User: The target is a Phytophthora reverse transcriptase/retrotransposon-derived protein RNase H-like domain-containing protein.

Target sequence: MEYLGHDLTPEGIQPTDRTVTAVKEFPTPTDEAAVRRFVALAGYYRKFMPGFGTKLAPLTKMLRKSAEWEWGAAQEEAFLWAKTRLSMKPVLIYPDYNLPFKLTTDASKVGLGAVLSQDQGRGDQPVASVV

Starting minibinder: DPNRRTIEITPGIMQALIAEHSREFDAVARRVADNAGDPELAREAREERHRLLLEFLRERLGV

Every structure and binding effect here is computed, not measured.

What's the verdict on R4K, R43K and E47D together?

Reply: Unfavourable, with weaker predicted binding. In the starting design, our reference, binder Arg4 rests on target Thr104, Arg43 on target Ile13, and Glu47 forms a salt bridge with target Lys47. The substitutions preserve charge, yet the candidate has no reliable pose, so side-chain length or shape may matter.

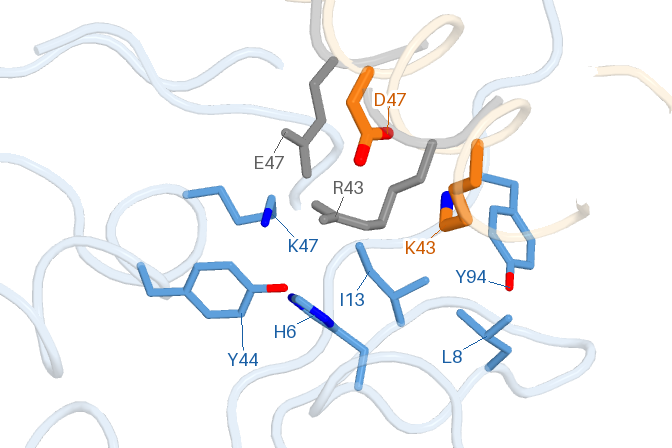
R43K and E47D, with old side chains gray, new ones orange, and target residues including Ile13 and Lys47 blue. These views use one predicted model apiece and draw its polar contacts as dashes; the description keeps to bonds found in a majority of the models.

User: Would L57E tighten or loosen the grip on the target?

Reply: Loosen it greatly, by prediction. Leu57, in the binder's second helix, grazes target Leu103 and Leu116. With glutamate, no convincing complex emerges, perhaps because a charge suits those oily neighbours poorly.

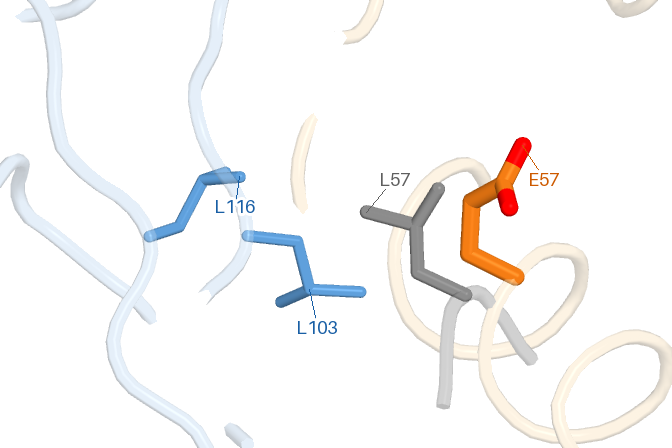
L57E beside target Leu103 and Leu116.

User: Does E40Q with E47L give better affinity than the reference has?

Reply: No, poorer predicted affinity. Binder Glu40 normally lies against target Leu4, and leucine cannot reproduce binder Glu47's salt bridge. The candidate's placement is uncertain, and neither substitution can be blamed alone.

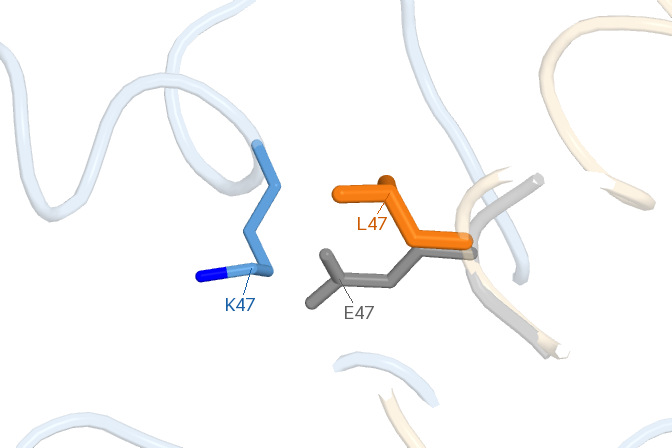
E47L near target Lys47, with the candidate laid onto the reference pose.

User: Following E47K, how does the binder compare with the reference?

Reply: It is predicted to bind far worse, with no dependable pose. The acidic partner of target Lys47 becomes positive, probably turning attraction into repulsion where binder Arg43 already brings a like charge.

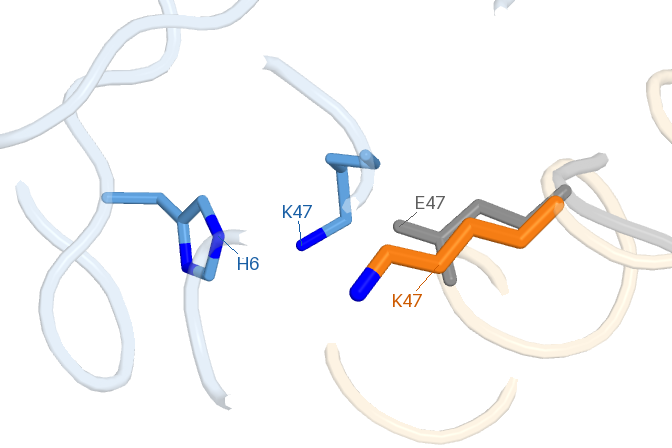
E47K near target His6 and Lys47, overlaid on the reference pose.

User: What's the verdict on R4W, I7A and R58Q?

Reply: Unfavourable: modelled binding weakens. On the binder's strand, Trp4 reaches beyond target Thr104 to Thr105 and Asp106, and Ala7 keeps the backbone hydrogen bond to target Leu103. However, binder Gln58 only skims target Ala114, where arginine packs, and binder Asn3 leaves target Ser108. Which change costs most is unclear.

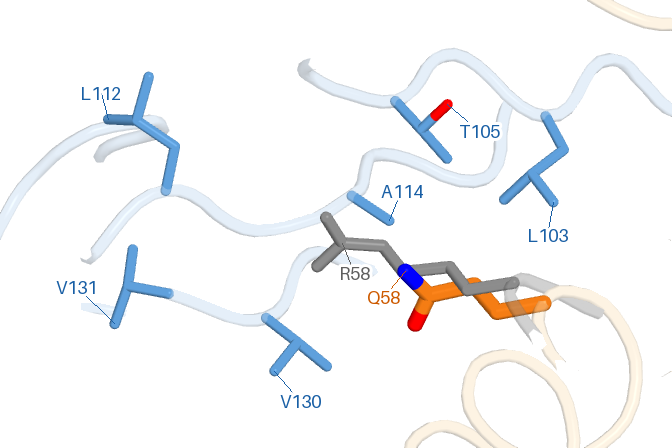
R58Q with target Leu103, Thr105 and Ala114.

User: Would P39R tighten or loosen the grip?

Reply: Neither, the prediction suggests. Pro39 in the binder's second helix touches target Tyr3, whereas arginine finds no lasting partner. That contact seems dispensable, and the reference stays.

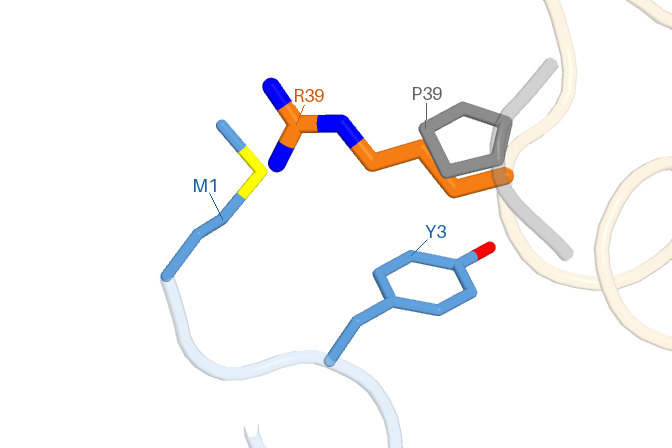
P39R near target Met1 and Tyr3.

User: Does P11N improve affinity over the reference?

Reply: No, predicted affinity is much poorer. Pro11, in the binder's first helix, nestles against target Leu99 and Pro100. Polar asparagine yields no trustworthy pose, suggesting that proline's nonpolar ring or its rigidity matters.

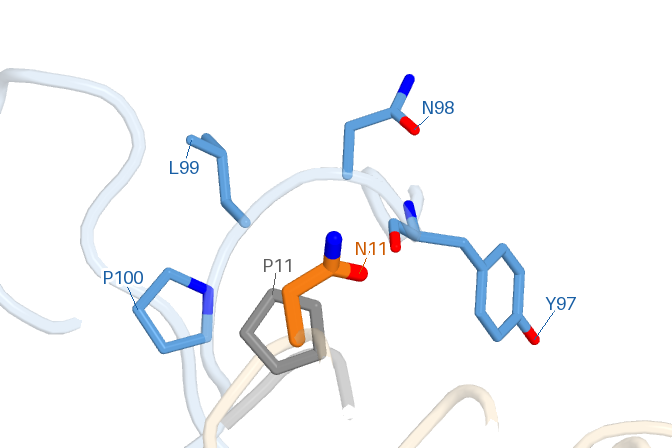
P11N beside target Leu99 and Pro100.

User: Following P11E, how does binding compare?

Reply: It is computed to be far worse than the reference's. With a charge replacing the ring that meets target Leu99 and Pro100, the complex is again unresolved, consistent with a preference for proline.

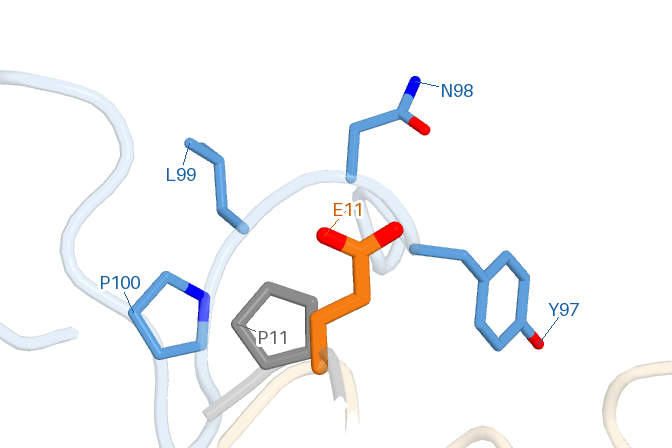
P11E beside the target loop from Tyr97 to Pro100.

User: What's the verdict on T6F, E8M and I9L?

Reply: Strongly unfavourable, with much weaker predicted binding. All lie on the binder strand that pairs with the target. Thr6 hydrogen-bonds to target Thr104, Glu8 touches target Pro100, and Ile9 meets target Phe101 through backbone bonding and packing. The candidate has no clear placement. Losing threonine's hydroxyl or the strand-favouring branching of threonine and isoleucine could contribute.

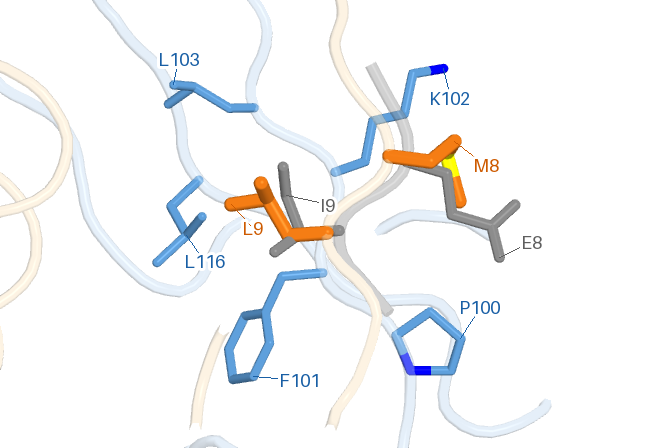
I9L and E8M with target Pro100, Phe101 and Lys102.

User: Would N3L tighten or loosen the grip?

Reply: Likely neither, as modelled. This binder loop position loses contact with target Ser108 but keeps its backbone hydrogen bond to target Ala107, which needs no particular side chain. Contacts along the second helix shuffle without net benefit, so the substitution is not kept.

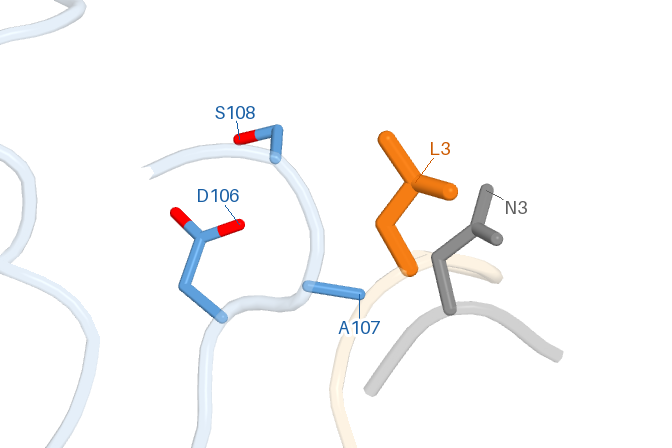
N3L near target Asp106, Ala107 and Ser108.

User: Do R4S, I9T and L54F give better affinity?

Reply: No, far poorer predicted affinity. Binder Leu54 fits among target Leu116, Ala128, Ser129 and Val130, where phenylalanine may be too bulky. The strand substitutions could also reduce packing against target Thr104 and Phe101. Without a credible pose, the cause stays open.

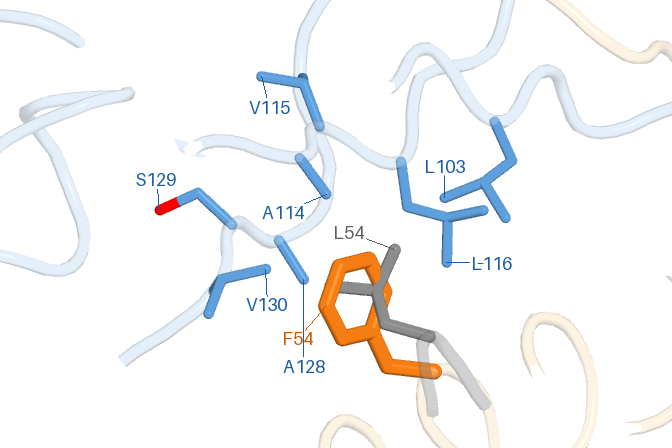
L54F among target Leu116, Ala128, Ser129 and Val130.

User: Following R43A and L57A, how does the binder compare?

Reply: It is predicted to bind better and becomes the reference. Binder Arg43 touches target Ile13 but sits near positive target Lys47, while Ala43 instead meets target Tyr3. Binder Ala57 still brushes target Leu103, though binder Met14 loses target Tyr97. Relief of charge repulsion is plausible, but neither substitution is tested alone.

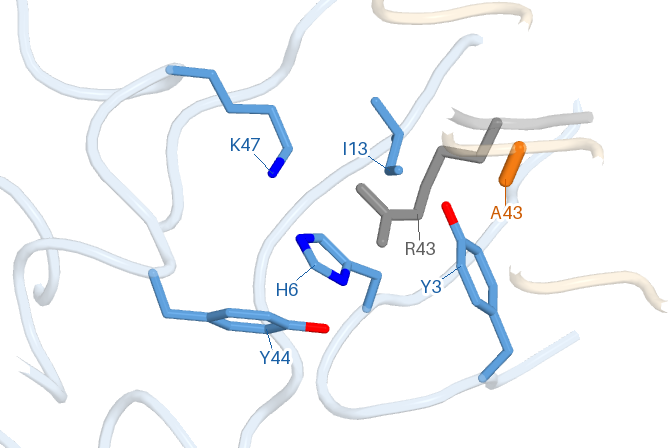
R43A with target Tyr3, Ile13 and Lys47.

User: What's the verdict on E47I?

Reply: Favourable: predicted binding improves, and this candidate is the new reference. Beforehand, binder Glu47 hydrogen-bonds to target Tyr3, touches Ile13 and bridges to Lys47. Isoleucine trades the polar bonds for packing against target His6, Ile13 and Lys47. Binder Met14 regains target Tyr97, and binder Glu40 engages target Gly5 and the His6 backbone.

The earlier E47L candidate differs in shape, carries E40Q and retains Arg43. Possibly the acid becomes expendable once that arginine is gone.

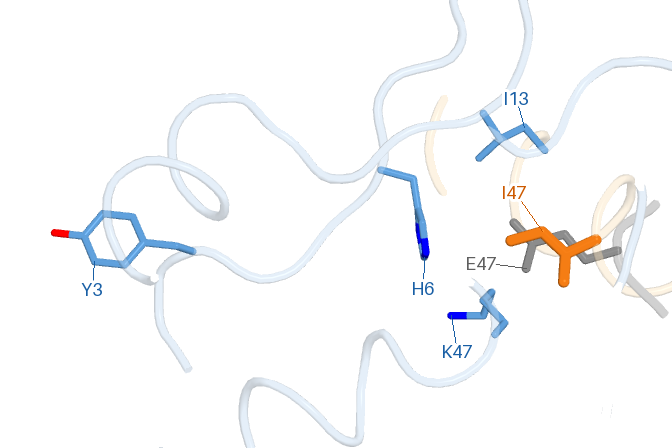
E47I with target Tyr3, His6, Ile13 and Lys47.

User: Would N3Y, R46Q and R58M tighten or loosen the grip?

Reply: Tighten it, by prediction, so all three join the reference. Binder Tyr3 keeps the backbone bond to target Ala107 and adds packing there. Binder position 46 extends from target Ile13 to Leu8 and Tyr94, while Met58 keeps arginine's contacts with target Leu103 and Ala114. Uncharged side chains may suit these largely nonpolar patches, though credit belongs to the set.

Elsewhere, binder Gln15 bonds to the backbone of target Tyr97, Met14 shifts from that tyrosine to target Leu116, and binder Glu40 loses its recent gains.

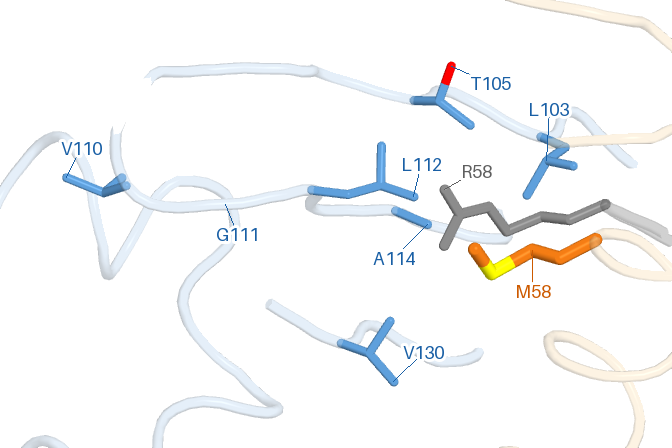
R58M near target Leu103 and Ala114.

User: Does R5L give better affinity than this reference has?

Reply: No, about equal predicted affinity. Either residue bonds to target Thr105 through the binder's backbone, which may explain the tolerance. Binder Leu61 gains contact with target Leu103 to no evident benefit, and Arg5 stays.

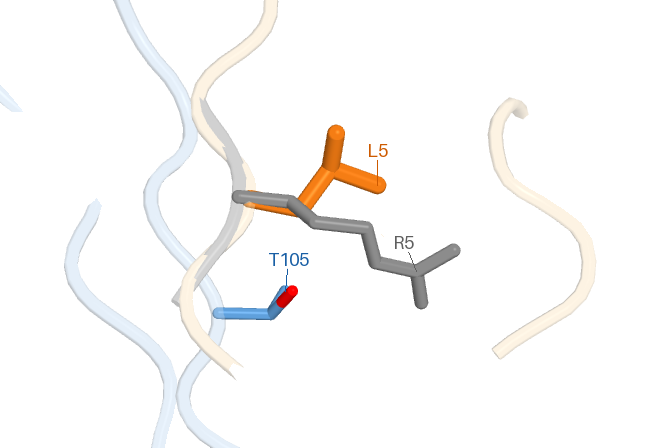
R5L beside target Thr105.

User: Following A43L, how does the binder compare?

Reply: It is expected to bind far worse. Binder Ala43 now sits against target His6 and Leu8. Leucine also reaches target Ile13, but binder Gln46 loses target Leu8 and Ile13, and Gln15 loses its bond to target Tyr97. The larger side chain seems to crowd out its neighbour.

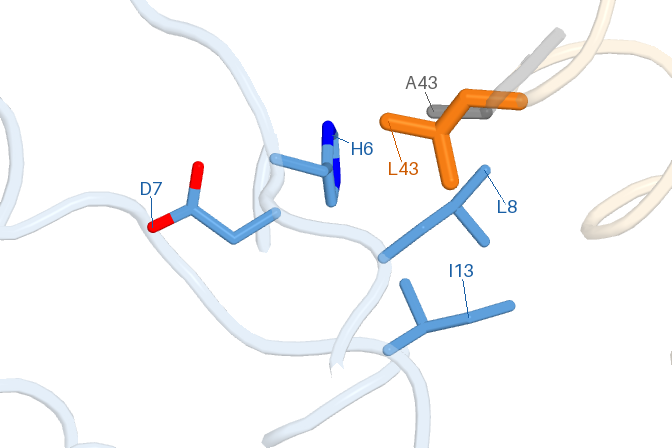
A43L with target His6, Leu8 and Ile13.

User: What's the verdict on T6L, I18V and Q46A?

Reply: Unfavourable, with weaker computed binding. Binder Leu6 gives up threonine's hydrogen bond to target Thr104 and only grazes that strand. Binder Ala46 keeps target Ile13 but loses Leu8 and Tyr94, while Val18 preserves isoleucine's contact with target Tyr97. The losses at binder positions 6 and 46 are both plausible causes.

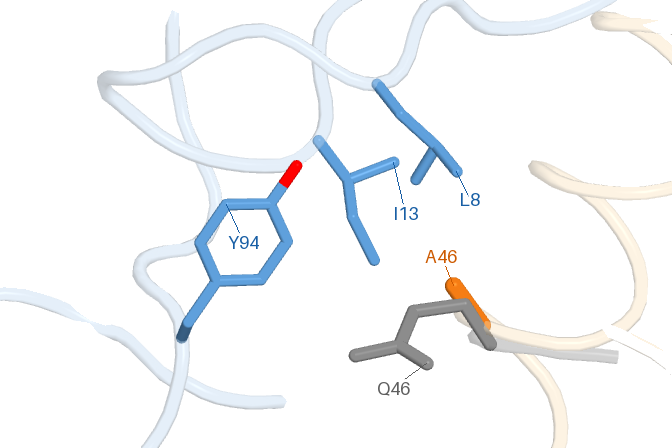
Q46A with target Leu8, Ile13 and Tyr94.

User: Would F25Y, A57E and L61A tighten or loosen the grip?

Reply: Loosen it, the prediction says. Binder Tyr25 turns a faint contact with target Tyr97 into a hydrogen bond, but binder Gln15 loses its own bond there, and Met14 leaves target Leu116. Binder Glu57 presses on target Leu103, which alanine only brushes, and Ala61 loses leucine's light touch. Charge beside a nonpolar residue may again hurt, though it isn't isolated here.

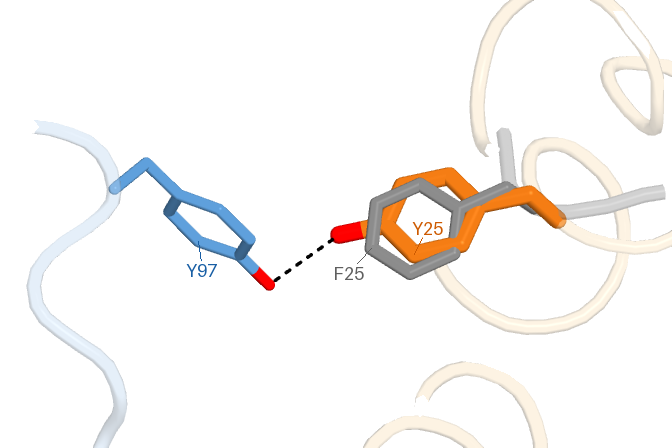
F25Y beside target Tyr97.

User: Which design comes out best overall?

Reply: The one carrying N3Y, R43A, R46Q, E47I, L57A and R58M. It is predicted to bind far better than the start, with a confidently modelled interface.

Its sequence: DPYRRTIEITPGIMQALIAEHSREFDAVARRVADNAGDPELAAEAQIERHRLLLEFAMERLGV

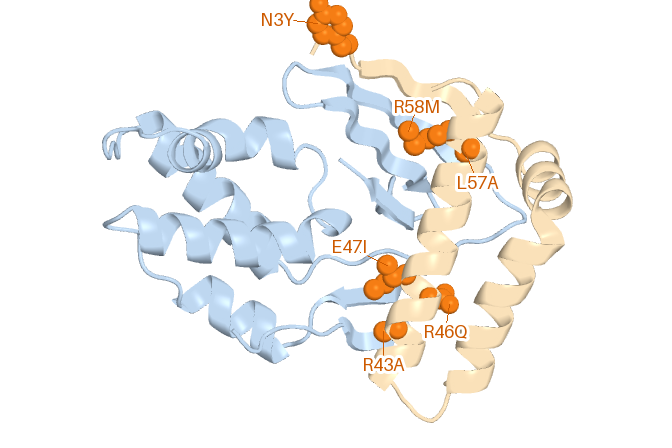
The final complex, with the target pale blue, the binder pale orange and side chains differing from the start as orange spheres.

User: What does this target want from a binder?

Reply: The predictions favour backbone pairing from binder positions 3, 5, 7 and 9 to target Ala107, Thr105, Leu103 and Phe101. Positions 3 and 5 tolerate different side chains, while grouped substitutions suggest keeping Thr6's hydroxyl and the isoleucines at 7 and 9. In the first helix, they favour Pro11 against target Leu99 and Pro100, with nonpolar Met14 on target Phe101, and binder Gln15 and Ile18 at target Tyr97.

In the second helix, the favoured combination is a small residue at 43, glutamine at 46 and isoleucine at 47, covering target His6, Leu8 and Ile13. Binder His50 meets target Tyr94, Pro95 and Val127, and binder Leu53, Leu54 and Met58 continue the nonpolar face.

The predictions argue against asparagine or glutamate at binder position 11, bulk at 43, positive charge near target Lys47 and an acid at binder position 57. They also caution that a new contact may not pay when existing ones are lost with it.